# Fitting a nanobody to a bacterial kinase

How does a protein grip a surface where greasy side chains lie beside charged and polar ones? Covering hydrocarbon is favorable, but any polar group buried along the way gives up its water and needs a new partner. That was the problem posed by our target, bacterial phosphomethylpyrimidine kinase type-2, and the binder was a nanobody of 116 residues.

Target sequence: MAHIALTISGSDSGGGAGIQADLKSMSALGVYGASVITAVTAQNTRAVTAVHSIPLDVIEAQIEAVLSDLDVRAMPSWRPMRWAHCGRS

Starting nanobody: EVQLQASGGGLVQAGGSLRLSCAASRSISDMLYMGWYRQAPGKQRELVASIIALTLTNYPDSVKGRFAISRDNAENTVYLQMNSLKPEDTAVYYCNTEDTLGREFWGQGTQVTVSS

The two are predicted to dock like this:
Amino acid sequence: MAHIALTISGSDSGGGAGIQADLKSMSALGVYGASVITAVTAQNTRAVTAVHSIPLDVIEAQIEAVLSDLDVRAMPSWRPMRWAHCGRS
Amino acid sequence: EVQLQASGGGLVQAGGSLRLSCAASRSISDMLYMGWYRQAPGKQRELVASIIALTLTNYPDSVKGRFAISRDNAENTVYLQMNSLKPEDTAVYYCNTEDTLGREFWGQGTQVTVSS
């Protein structure tokens, strides 16, 4: 049985960050990845040129959809420490 | 830009309760993460409660069962209910939030002092 992990993050059209990076890492480790999208960005390695934030009720609905069906053992990689993790906890 | 105003701190006897408030200068309807932290003199700042989206809460073992975070989007306020307070809970308490884009905002601290 594959382990299931959930990432709660934004969507990066360039694939290098957000849920895209998290899902790729999970797949590389043989982990079944699920996701909750918090924002959609038009983004590549140089810039973010457009953003659409996801309303909290839709974010909550995604969480409920995942947790009601999938036995998530690893909690989301999303946490308050995003880019500068040290010193804030 | 969001300004956060933490309030509700003060002096309380051990075993007592306090409710901290973190009022935002604008709507919190797009604030994905809201958290409460504390820092005692000579110690690192530590998380004491967080909420992701509307209902996904997390607490460290040191406060689990005694502290409860809640959010009220209509009032643009996040609360920390602190029960069964101990002298070890004495610290400056801070609130923060992150929106759906990961932009972080911090409030000023409010002092909580628990006397034995």

Both chains are numbered sequentially, without an antibody numbering scheme. All structures here were computer models, and every effect on binding was predicted from them rather than measured. Each variant was compared with the baseline, the best design up to that point.

## L32F

Let us begin in the nanobody's CDR1, where Leu32 rested against the target's Thr38, Ile59 and Trp78. With phenylalanine there, predicted affinity increased. The nanobody shifted, and the ring kept Thr38 while trading the other partners for the strand residue Ile8. Binder Leu56 also gained contact with target Glu60, and binder Thr100 with target Ser53, so the benefit may have come from better seating overall. L32F entered the baseline.

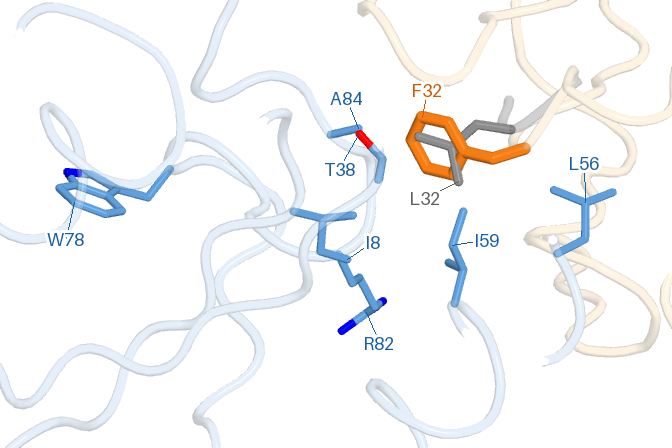
L32F near target Ile8, Thr38, Ile59 and Trp78, with the old side chain gray, the new one orange and target residues blue. Each close-up shows one of several predicted models, with close polar atoms joined by dashes; only those that persist from model to model count as bonds in the text.

## T55S

In CDR2, Thr55 lay against the target's helical Glu60, hydrogen-bonding to it through backbone and side chain. Serine left predicted affinity essentially unchanged. The bonds survived and only the packing went, suggesting that threonine's methyl group contributed little. The baseline stayed.

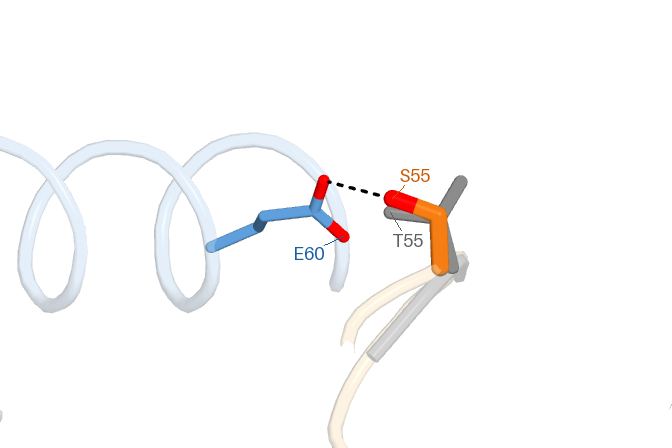
T55S beside target Glu60.

## L54W

Next door, binder Leu54 touched the target's Leu56 and Asp57 and made a backbone hydrogen bond to Glu60. Predicted affinity decreased with tryptophan. The indole lay against target Leu56 and Glu60 and bonded to Asp57, but the backbone bond disappeared, as did binder Leu56's contact with Glu60. The bulky ring probably disturbed the loop's fit.

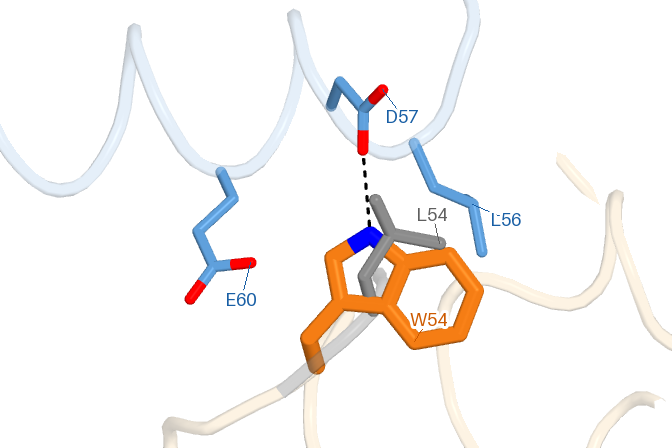
L54W with target Leu56, Asp57 and Glu60.

## A53L

Binder Ala53, also in CDR2, sat against target Glu60. Replacing it with leucine decreased predicted affinity sharply. No reliable binding arrangement emerged, and the simplest inference is that there was too little room against the helix.

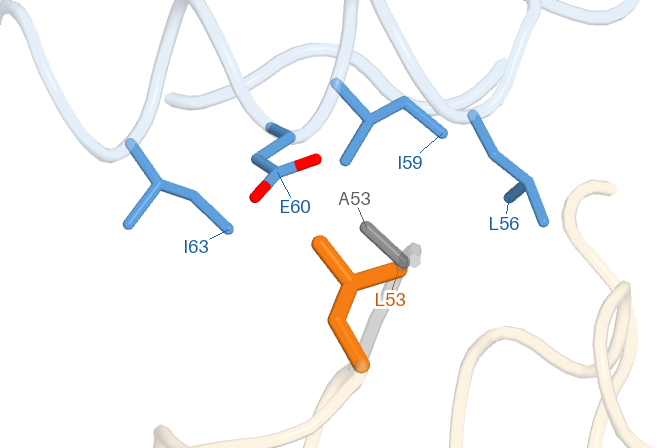
A53L among target Leu56, Ile59, Glu60 and Ile63.

## F32M, L54R, T55A and E98S

Here binder Phe32 had been touching target Ile8 and Thr38, Leu54 and Thr55 had been bonding to Glu60, and Glu98 in CDR3 had only grazed Trp83. Together, the replacements produced a large decrease in predicted affinity.

The nanobody moved. Met32 kept Thr38 but lost Ile8, and both it and Ser98 met target Trp78. Arg54 formed a salt bridge with Glu60, yet the earlier backbone bonds vanished and Ala55 had no stable partner. Binder Leu56 and Thr100 lost packing too. A new charge pair apparently could not offset all this.

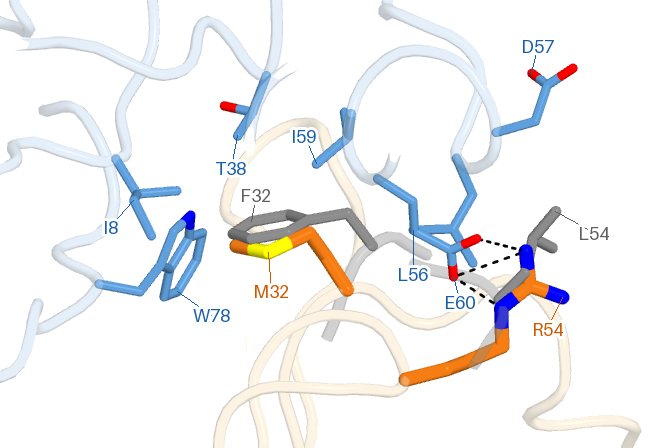
F32M and L54R with target Ile8, Thr38, Glu60 and Trp78.

## I52P and T100I

Binder Ile52 in CDR2 brushed target Glu60 and Ile63, while Thr100 in CDR3 nestled against Thr38 and Ser53 and hydrogen-bonded to both. Predicted affinity decreased steeply for this pair, and the model found no convincing complex. Proline restricts the backbone and isoleucine lacks threonine's hydroxyl; either could have been responsible.

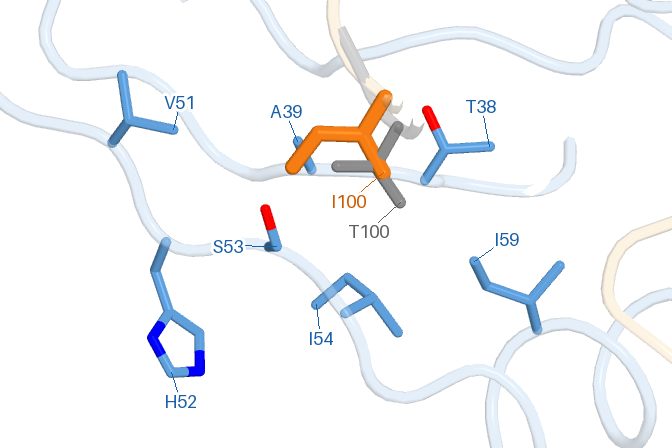
T100I laid onto the baseline pose, near target Thr38, Ser53 and Ile54.

## N58R

Asn58 of the binder's CDR2 made only glancing contact with target Trp83. With arginine, predicted affinity held about level. The longer side chain reached target Met81, but this presumably peripheral contact brought no clear benefit, and the replacement was not kept.

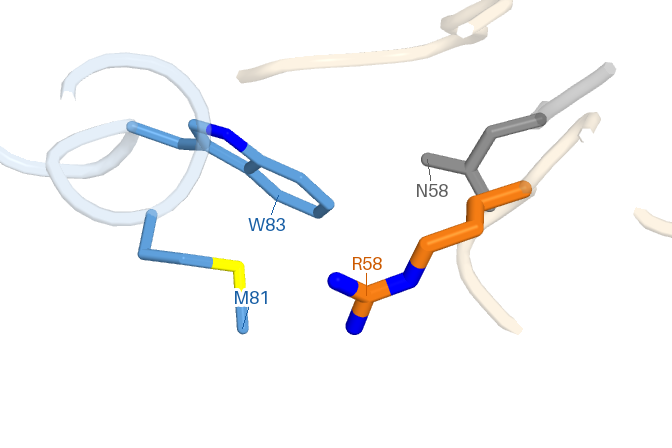
N58R near target Met81 and Trp83.

## A53S

Now back to binder Ala53, against target Glu60, this time adding just a hydroxyl. Predicted affinity decreased. In a shifted pose, serine kept the contact and hydrogen-bonded to Glu60 and the backbone of target Leu56. Why did that not help? Perhaps the bonds failed to repay the cost of dehydrating the hydroxyl, or even one extra atom crowded the spot.

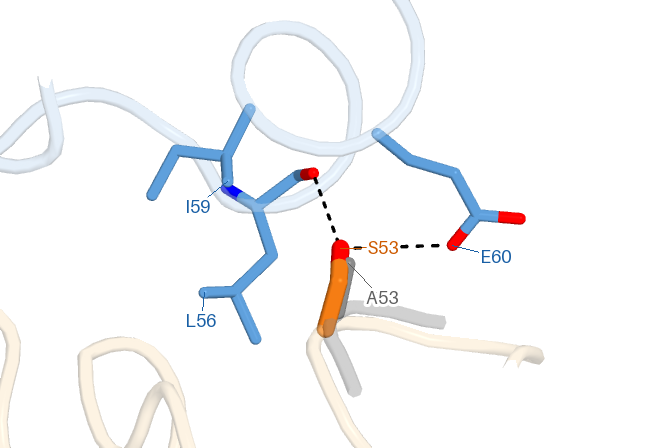
A53S with target Leu56, Ile59 and Glu60.

## M31L, F32W, Y33P and L56F

In CDR1, Met31 skimmed target Leu56, Phe32 touched Ile8 and Thr38, and Tyr33 had no consistent partner. In CDR2, binder Leu56 lay on target Glu60 and Ile63. The combination brought a large decrease in predicted affinity, with no dependable pose. A larger ring beside a proline may have distorted CDR1, but no single replacement could be blamed.

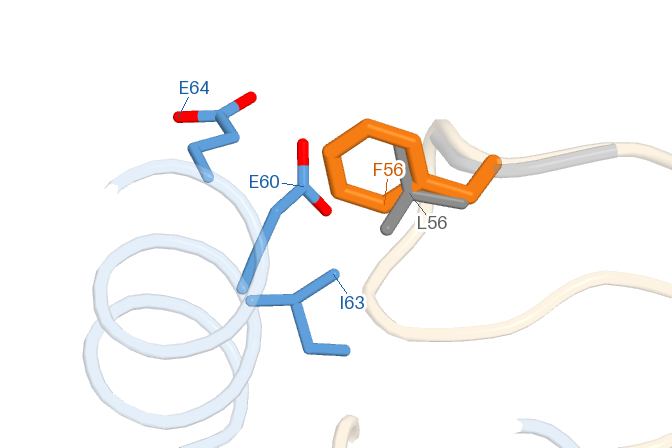
L56F laid onto the baseline pose, beside target Glu60, Ile63 and Glu64.

## F32Q and L54N

This variant put amides in place of binder Phe32, which touched target Ile8 and Thr38, and Leu54, which touched target Leu56 and Asp57. Predicted affinity decreased.

Gln32 bonded to the backbone of target Thr38 and Ile54, and Asn54 bonded to Glu60. As the nanobody shifted, binder Ile52 reached Ile8 and Thr100 reached Ala39, but Thr55 lost its bonds to Glu60 and binder Leu56 slipped off that residue. The new polar contacts probably did not make up for the lost bonds and hydrophobic packing.

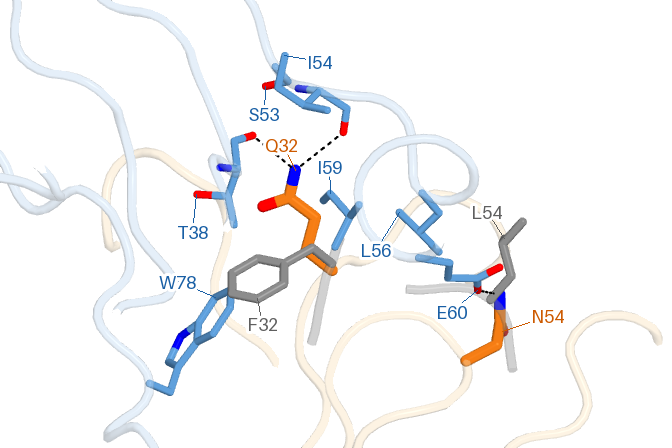
F32Q and L54N with target Thr38, Ile54, Leu56 and Glu60.

## I52D and T100F

We return to binder Ile52, at the edge of target Glu60 and Ile63, and Thr100, bonded to Thr38 and Ser53. Aspartate and phenylalanine together decreased predicted affinity greatly, leaving no trustworthy pose. An acid near Glu60 could be repelled, and a phenyl ring cannot replace a hydroxyl's bonding, though the two effects were not separated.

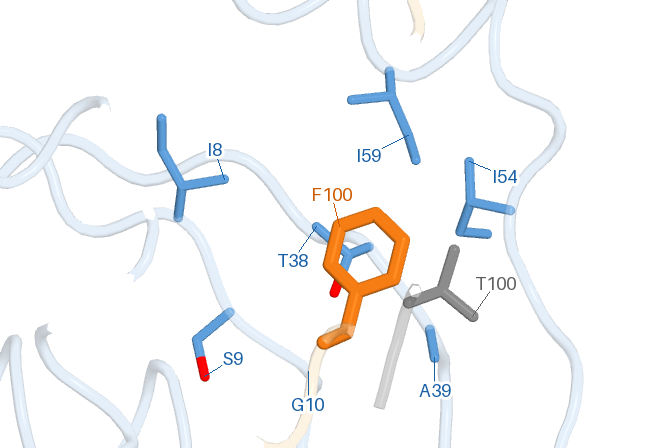
T100F laid onto the baseline pose, near target Ile8, Thr38 and Ala39.

## L54S and L101G

Binder Leu54 covered target Leu56 and Asp57, and Leu101 in CDR3 covered the strand residue Val51. Trimming both caused a marked decrease in predicted affinity, and the complex could not be modelled with confidence. Removing hydrophobic surface from both loops was a plausible cause, as was the flexibility of glycine.

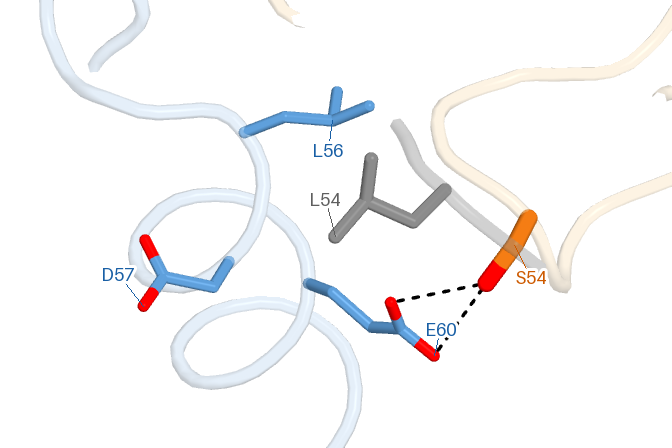
L54S with target Leu56, Asp57 and Glu60.

## T55S and T100N

Binder Thr55 held target Glu60, while Thr100 bonded to Thr38 through its backbone and to Ser53 through its side chain. With serine and asparagine, predicted affinity increased.

The pose shifted and those bonds persisted. Asn100 no longer leaned on Ser53, but it added hydrogen bonds to the backbone of target Thr38 and Ile54. Since T55S alone had been neutral, the gain most likely came from asparagine, whose amide reaches farther and can both donate and accept. Both replacements joined the baseline.

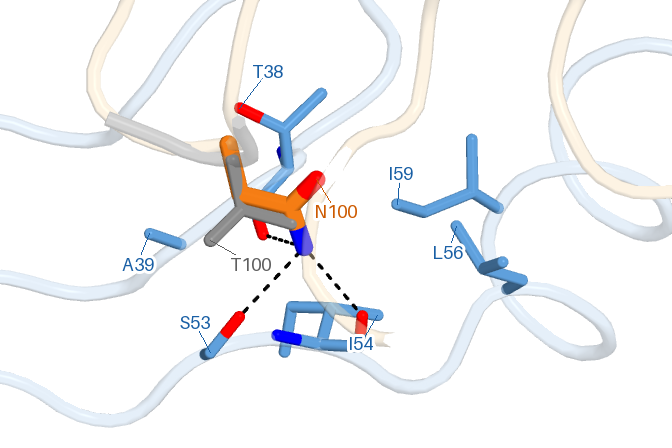
T100N with target Thr38, Ser53 and Ile54.

## S29M, D30E, L54I and L56F

In CDR1, Ser29 and Asp30 scarcely reached target Leu56 and Ser53, respectively. In CDR2, Leu54 touched target Leu56 and Asp57, and binder Leu56 touched Glu60 and Ile63. These four replacements increased predicted affinity.

The longer Met29 and Glu30 now rested on their neighbors. Binder Ile54 kept its predecessor's contacts, including the backbone bond to Glu60, and packed against Glu60 as well. Phe56 extended along the helix to Glu64 and Leu67. Binder Ala53 also met target Ile59, and Glu98 formed a salt bridge with Arg79. Broader coverage probably explained the gain, though the credit could not be divided. All four were carried forward, including L56F, which had earlier appeared in a much poorer combination.

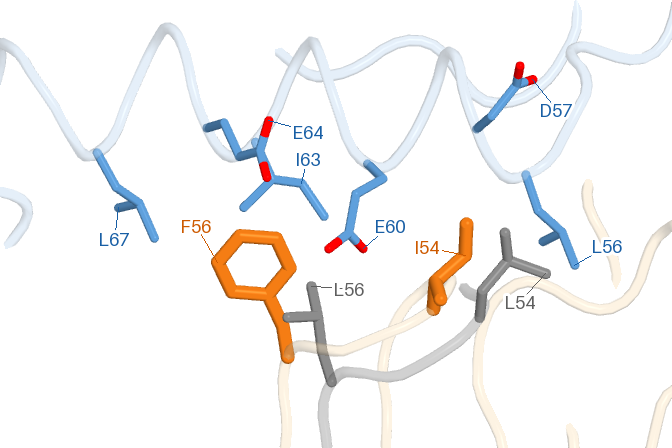
L54I and L56F along target Leu56, Asp57, Glu60, Ile63, Glu64 and Leu67.

## E104Q

Glu104 in the binder's CDR3 lay against target Arg82. Removing its charge made little difference to predicted affinity. Glutamine merely brushed target Pro80, and the salt bridge between binder Glu98 and target Arg79 was lost, suggesting that these charged contacts mattered little. The baseline kept glutamate.

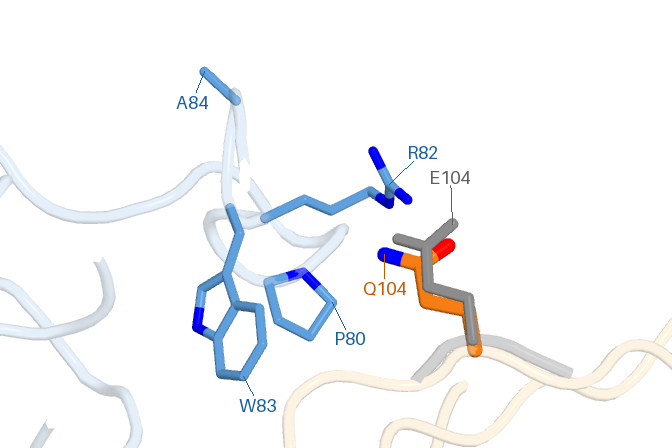
E104Q near target Pro80, Arg82 and Trp83.

## E30N, M31I, F56M and L101I

Binder Glu30 touched target Ser53, Met31 grazed target Leu56, Phe56 spanned the helix from Glu60 to Leu67, and Leu101 covered Val51. Predicted affinity decreased for this variant.

Asn30 bonded to Ser53, and the new isoleucines preserved the old contacts. Met56, however, no longer reached Glu64 or Leu67, and binder Ile54 lost its packing on Glu60. Reduced helix coverage was a likely cause, though it was not isolated.

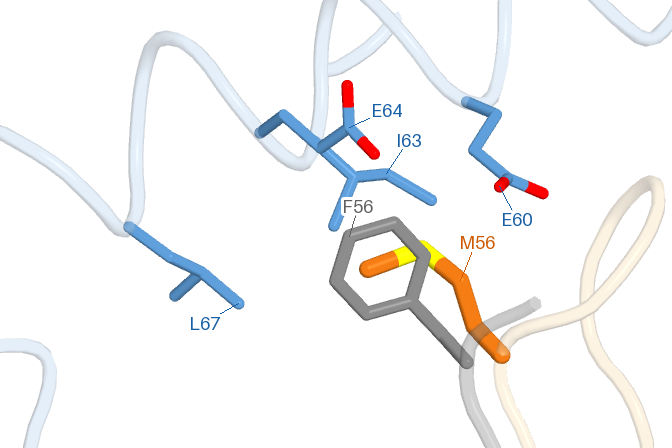
F56M with target Glu60, Ile63, Glu64 and Leu67.

## I52L and N100T

By now binder Ile52 touched target Ile8, and Asn100 bonded to Ser53 and the backbone of Thr38 and Ile54. Introducing leucine and restoring threonine decreased predicted affinity substantially.

In a shifted pose, Leu52 added target Ile63 and Trp78, but Thr100 lacked asparagine's bonds to the target backbone, and binder Glu30 left Ser53. This fitted the earlier case for asparagine, although leucine may also have contributed.

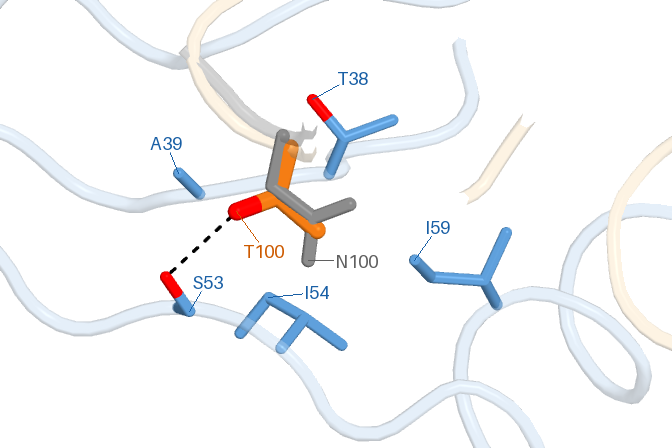
N100T with target Thr38, Ser53 and Ile54.

## A53F

Binder Ala53 was now tucked against target Ile59 and Glu60. Phenylalanine gave a large decrease in predicted affinity and no credible pose. As with leucine, the side chain was probably too big for the space.

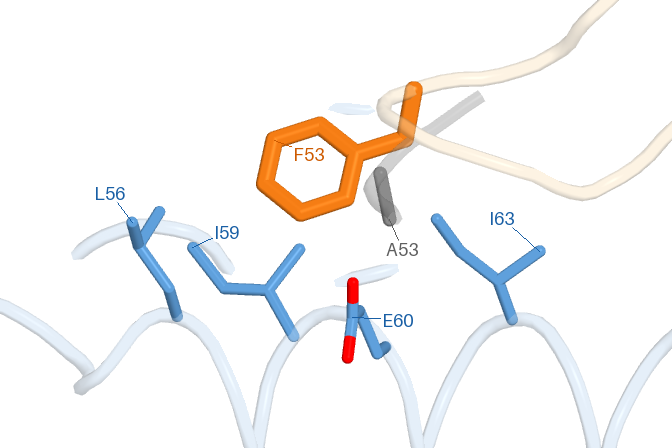
A53F among target Leu56, Ile59, Glu60 and Ile63.

## F32P

Binder Phe32 still lay against target Ile8 and Thr38. When proline took its place, predicted affinity decreased. The small ring touched Thr38 and Ile59 but missed Ile8, and the nanobody shifted. Binder Asn100 lost its bond to the Thr38 backbone, Glu30 left Ser53, and Glu98 parted from Arg79. Phenylalanine seemed to help position the other contacts.

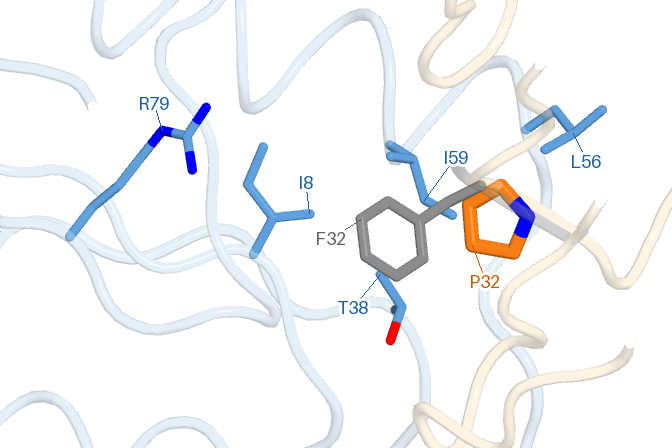
F32P with target Ile8, Thr38 and Ile59.

## S29M, D30E, L32F, L54I, T55S, L56F and T100N together

The best design carried these seven replacements. Its predicted affinity had increased greatly over the start, and its interface was modelled with confidence.

Final nanobody: EVQLQASGGGLVQAGGSLRLSCAASRSIMEMFYMGWYRQAPGKQRELVASIIAISFTNYPDSVKGRFAISRDNAENTVYLQMNSLKPEDTAVYYCNTEDNLGREFWGQGTQVTVSS

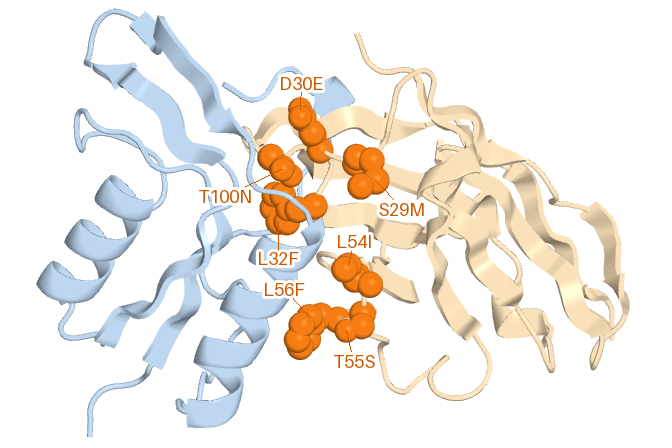
The final complex, with the target pale blue, the binder pale orange and side chains that differ from the start as orange spheres.

So what does this target want? The predictions favored phenylalanine at binder position 32, reaching target Ile8 and Thr38, and asparagine at 100, bonding to Ser53 and the nearby target backbone.

Along the helix, they favored a tiny alanine at binder position 53, an aliphatic residue at 54 with its backbone bonded to Glu60, and serine or threonine at 55. Phenylalanine at 56, stretching toward Leu67, and longer side chains at 29 and 30 were favored as part of a group. The best design also kept Ile52 on target Ile8 and Leu101 on Val51, while framework Arg45 and Trp106 met target Trp83. Charge changes at binder positions 58 and 104 mattered little.

The predictions argued against enlarging position 53, and against tryptophan at 54 or proline at 32. Polar residues at 54 and hydrophobic ones at 100 also fared poorly, though only in combinations. Above all, the models did not reward a new hydrogen bond or salt bridge when it came at the expense of the existing fit.